The target, a DUF3598 domain-containing protein from Pseudomonadota: MNPIKQFMPALLRHNGIWEGIYHLVDAEGKTLDRHHSCIEVRFPESGSYHYTQKNYFWWGDGRDTHGEYPGVCRDGVLYWDNELIRGKAWSVDELSTVLTWQRHDTPDAYLYELIVINQTNDQRSRTWHWFRDGVIYQRTLIEESKISD

The starting design, a 69-residue minibinder: DEEDPNETPEEKRMRRFLRRARARYLRYLLRENGYTGDLESMSLEELRALYKEVTGVSISDDSTVSAYP

The site lay mostly on the target's strands. The binder's first helix rested across them, with its F17 and A21 against target C38 and Y56, and its Y25 against target Y56 and W58. The binder's tail, S63 to P69, formed backbone hydrogen bonds with target H66 and ended among aromatic target residues, including Y22, F57, W101 and W128.

Every structure and binding effect here is a model's prediction, presumably a reasonable guess, and none was measured. Each design was made from the best one so far, called the parent, and compared with it.

## Design 1: S63Y

Binder S63, in the tail, sat against target D64 and T65 and hydrogen-bonded to H66. Compared with the parent, S63Y produced looser predicted binding, and the model could not place the binder with confidence. A bulky ring may not fit where serine tucked in beside the strand.

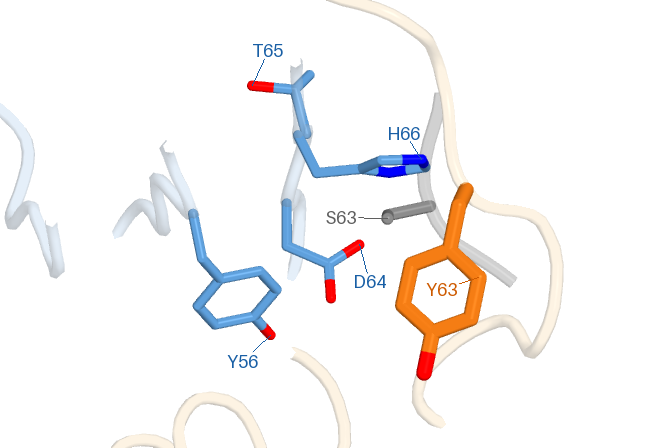
Binder change S63Y near target D64, T65 and H66, with the old side chain in gray, the new one in orange and target residues in blue. Throughout, dashed lines are the polar contacts of just the one model drawn; the text follows the consensus of the predictions, so the two can differ.

## Design 2: A67P

Binder A67 touched target L84 and made a backbone hydrogen bond to R103. A67P was predicted to be favorable and became the new parent. The proline rested on target R103 and D105, and binder R22 gained a salt bridge to target D64, though the tail lost contacts with target H66 and Y22. Proline restricts the backbone, so it may have held the tail near its bound shape.

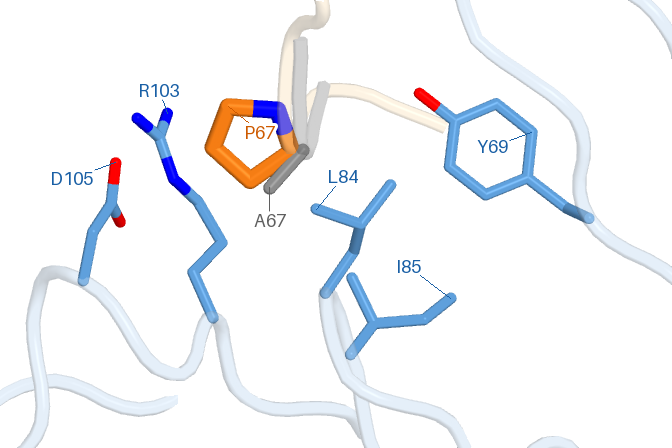
A67P with target L84, R103 and D105.

## Design 3: L18E

Binder L18, on the helix, lay against target Y56 and H66. Relative to the parent, L18E was likely very detrimental to binding, leaving no reliable pose. Covering those rings suits a hydrocarbon side chain, whereas glutamate would probably pay heavily for shedding the water around its charge.

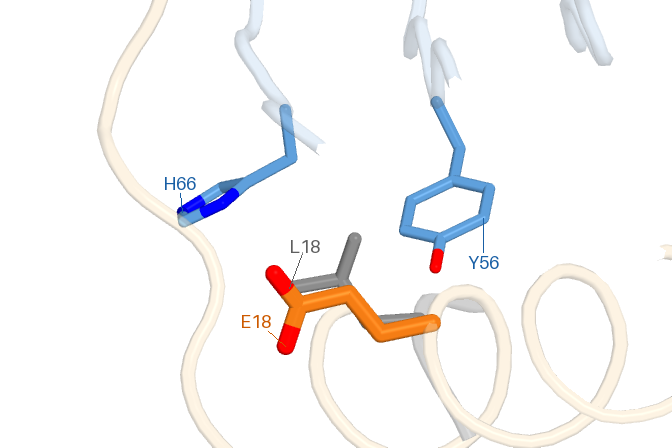
L18E with target Y56 and H66.

## Design 4: A21Y

The methyl group of binder A21 met target C38 and Y56. A21Y gave weaker predicted binding than the parent, and the binder's position became uncertain. The helix probably runs too close to the target here to admit a tyrosine.

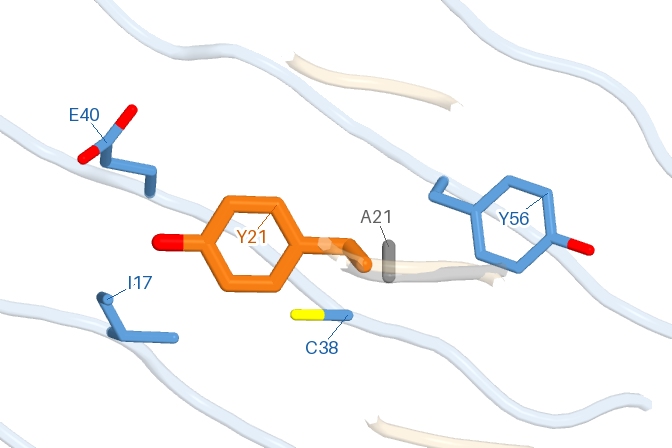
A21Y with target C38 and Y56.

## Design 5: T64Y

Binder T64 formed backbone-to-backbone hydrogen bonds with target D64 and H66. T64Y came out strongly unfavorable in the prediction, with no convincing placement of the binder. Tyrosine has the same backbone groups, so the old contacts do not explain this directly. Threonine's branched side chain favors an extended backbone and may have helped the tail pair with the strand.

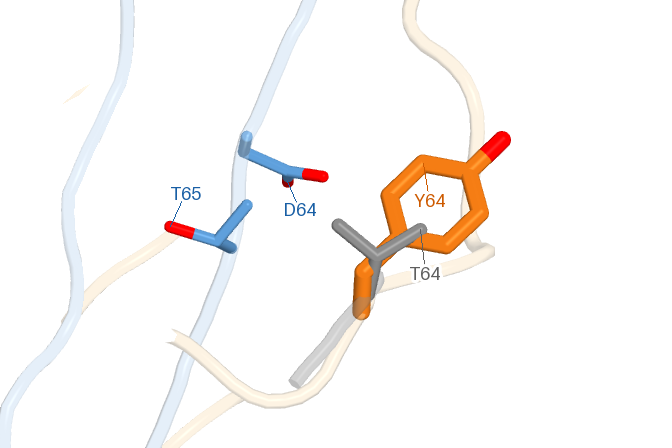
T64Y with target D64 and T65.

## Design 6: M14H

Binder M14 lay along target K54 and H66. M14H was expected to be highly detrimental to binding, and the model no longer settled on a trustworthy complex. A short, rigid, polar ring may be unable to reach across this surface as a long, flexible chain can.

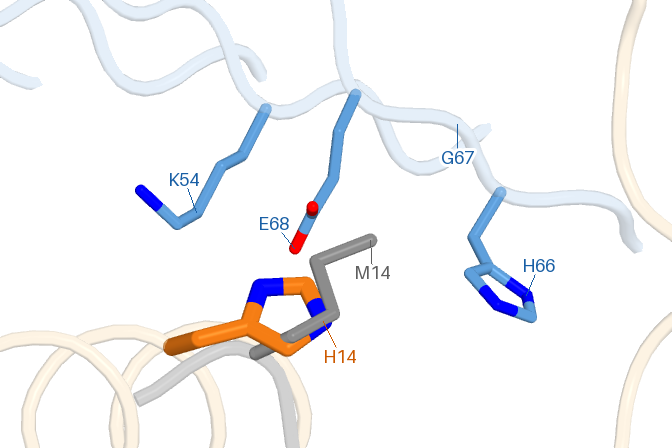
M14H with target K54, H66, G67 and E68.

## Design 7: E10I

Binder E10, near the start of the helix, had no consistent contact with the target. E10I produced much looser predicted binding than the parent, and the pose became unreliable. The contacts offer no explanation. One possibility is an effect on the binder itself, since glutamate suits the first turn of a helix better than isoleucine does.

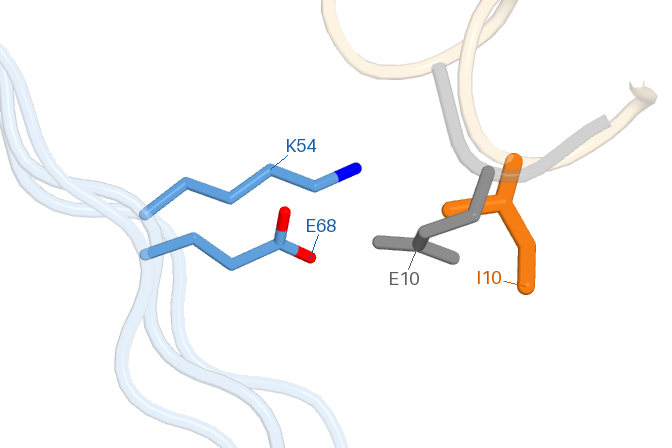
E10I with target K54 and E68.

## Design 8: Y25M

Binder Y25 leaned on target Y56 and W58 and hydrogen-bonded to the backbone of W59. Y25M was predicted to be strongly favorable and was carried forward alongside A67P.

Methionine lost the hydrogen bond but kept both aromatic partners. Binder Y28 and L29 now also reached target W58, and binder F17 reached target I39. The slimmer, more flexible side chain probably let the helix settle more snugly on the target.

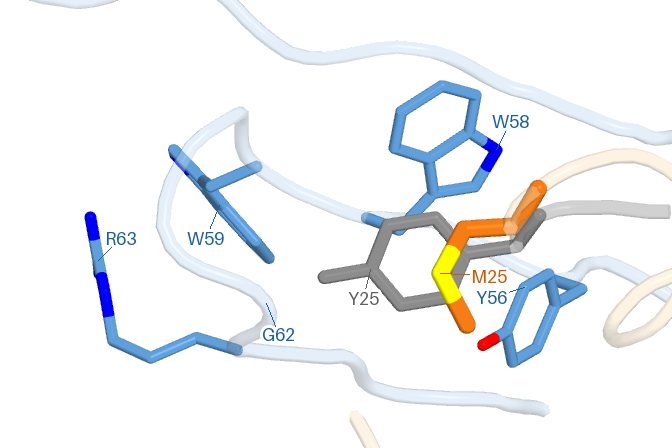
Y25M with target Y56, W58 and W59.

## Design 9: R20F

In this parent, binder R20 only grazed target I17. R20F was likely beneficial for binding, according to the model, and joined the changes already kept. The phenylalanine covered target I17, C38 and I147, a nonpolar patch that plausibly suits a hydrophobic ring better than a charged group. Binder R24 also gained contact with target E19, while binder E10 came close to the like-charged target E68.

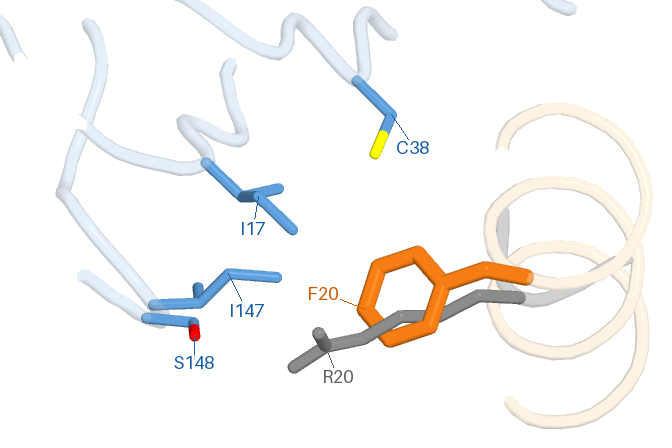
R20F with target I17, C38 and I147.

## Design 10: V65I

Binder V65, in the tail, touched target L84. V65I gave predicted binding roughly equivalent to the parent's and was not kept. Isoleucine held on to L84 and also reached target H66, while binder M14 picked up target E68 and binder L29 picked up target G60. The added contacts brought no clear gain, suggesting that either branched hydrophobic residue serves here.

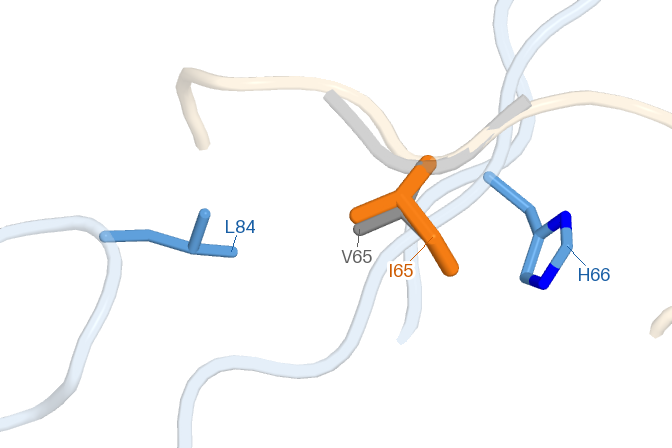
V65I with target H66 and L84.

## Design 11: M25F

Binder M25 was nestled against target Y56 and W58. M25F was computed to be very unfavorable. Phenylalanine touched the same residues, but binder R24 no longer lay against target E19.

Methionine had now outperformed both tyrosine and phenylalanine, which points to the rigid ring, more than tyrosine's hydroxyl, as the likely problem. An aromatic patch on a target does not always favor an aromatic partner.

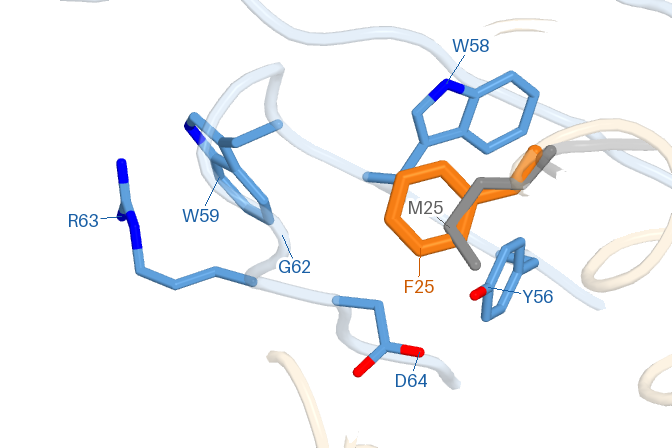
M25F with target Y56 and W58.

## Design 12: M14R

Binder M14 now spanned target K54, H66 and G67. M14R was likely neutral for binding, and the parent stayed. Arginine traded those contacts for a salt bridge with target E68, and binder L18 slipped off target Y56. The new charge pair may have just offset the lost packing. Together with the histidine result, this suggests that length and flexibility matter here.

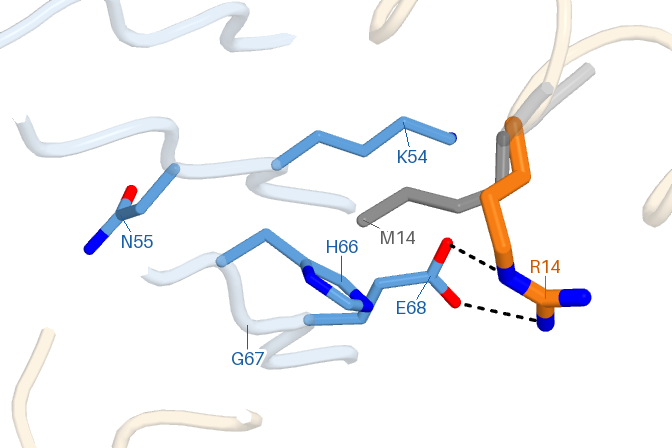
M14R with target K54, H66, G67 and E68.

## Design 13: F17G

Binder F17 sat among target C38, I39 and E40 on one strand and K54, N55 and Y56 on the next. F17G produced far looser predicted binding than the parent, with no dependable docking arrangement. Removing the side chain presumably took away a central anchor, and glycine also tends to destabilize helices.

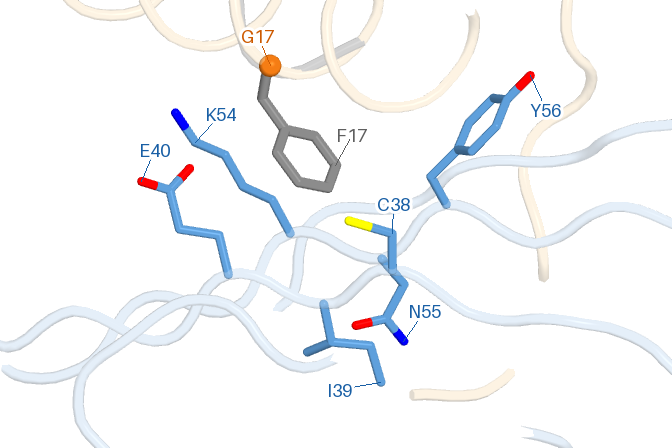
F17G with target C38, I39, E40, K54, N55 and Y56.

## Design 14: P67M

Binder P67 rested on target R103 and D105. P67M had essentially no predicted effect, so proline remained. Methionine kept D105 and exchanged R103 for target L84 and H104. Its longer reach may have made up for the loss of proline's stiffness, giving another way to improve on the original alanine.

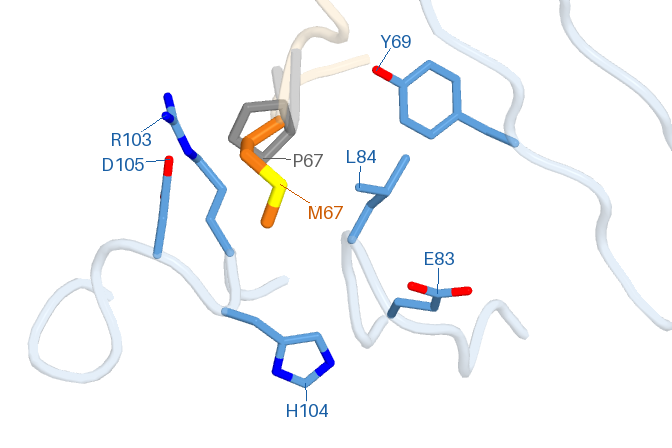
P67M with target L84, R103, H104 and D105.

## Design 15: R24L

Binder R24 formed a salt bridge with target E19 and also touched I147. R24L was expected to be neutral for binding and was not adopted. Leucine gave up the salt bridge but stayed against E19 and I147, adding target C38 and W58. Where charged and nonpolar surfaces meet, hydrophobic packing can apparently stand in for an ion pair.

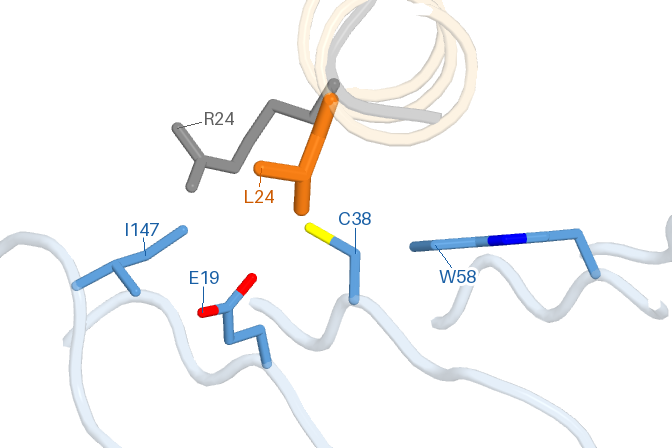
R24L with target E19, C38, W58 and I147.

## Design 16: F20H

Binder F20 covered target I17, C38 and I147. F20H gave weaker predicted binding than the parent. Histidine only brushed those residues, and contacts were lost between binder R24 and target E19 and between binder Y68 and target H35. Like the earlier arginine, it was probably too polar for this patch, and its ring is smaller than phenylalanine's.

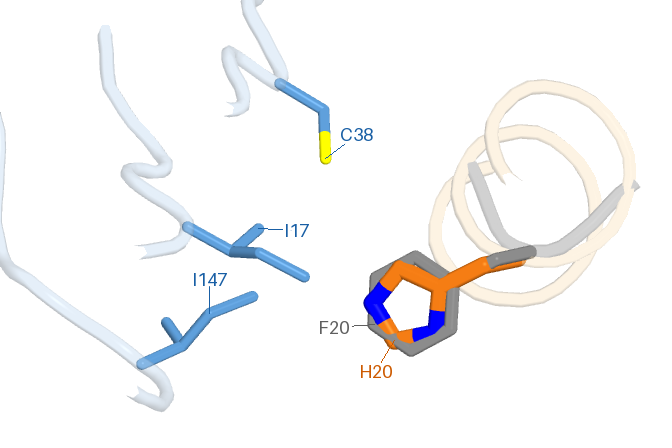
F20H with target I17, C38 and I147.

## Design 17: A21Q

Binder A21 still faced target C38 and Y56. A21Q was predicted to be unfavorable. Glutamine touched both residues, but binder F17 lost target C38 and I39, and binder L18 lost target Y56. New contacts with target G60 and G62 did not compensate. As with tyrosine, the larger side chain probably lacked room, here prying its neighbors off the target.

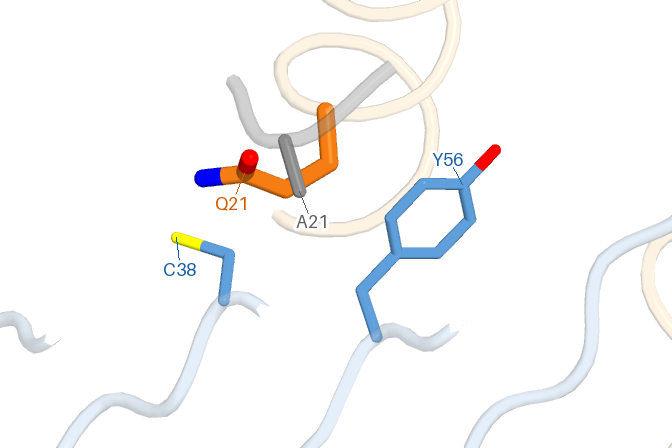
A21Q with target C38 and Y56.

## The final design

The best design overall was design 9, carrying R20F/Y25M/A67P. Its modelled interface was confident, and its predicted binding was far better than the starting design's.

Its sequence: DEEDPNETPEEKRMRRFLRFARARMLRYLLRENGYTGDLESMSLEELRALYKEVTGVSISDDSTVSPYP

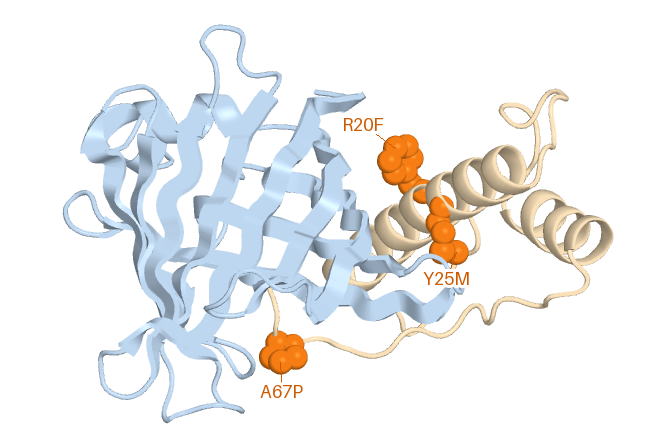
The whole final complex, with the target in pale blue, the binder in pale orange and the changed side chains as orange spheres.

## What this target wants

The predictions favor a helix with a closely fitted, mostly hydrophobic face. On the binder, that means phenylalanine at 17 as an anchor, leucine at 18 against target Y56 and H66, and phenylalanine at 20 over target I17, C38 and I147. Position 21 does best with a small alanine, and 25 with a flexible methionine against target Y56 and W58. Position 14 suits a long chain, methionine or arginine, and 24 accepts arginine or leucine.

In the binder's tail, the predictions favor serine at 63 and threonine at 64 beside the target strand, valine or isoleucine at 65, and proline or methionine at 67. Binder Y68 and P69 sat among the target's aromatic residues, and binder Y28 and L29 against target W58, but none of these was varied.

The predictions argue against larger side chains at binder position 21, aromatic rings at 25, tyrosine at 63 or 64, and polar residues at 20. They also disfavor glutamate at 18, glycine at 17, histidine at 14 and, for unclear reasons, isoleucine in place of E10.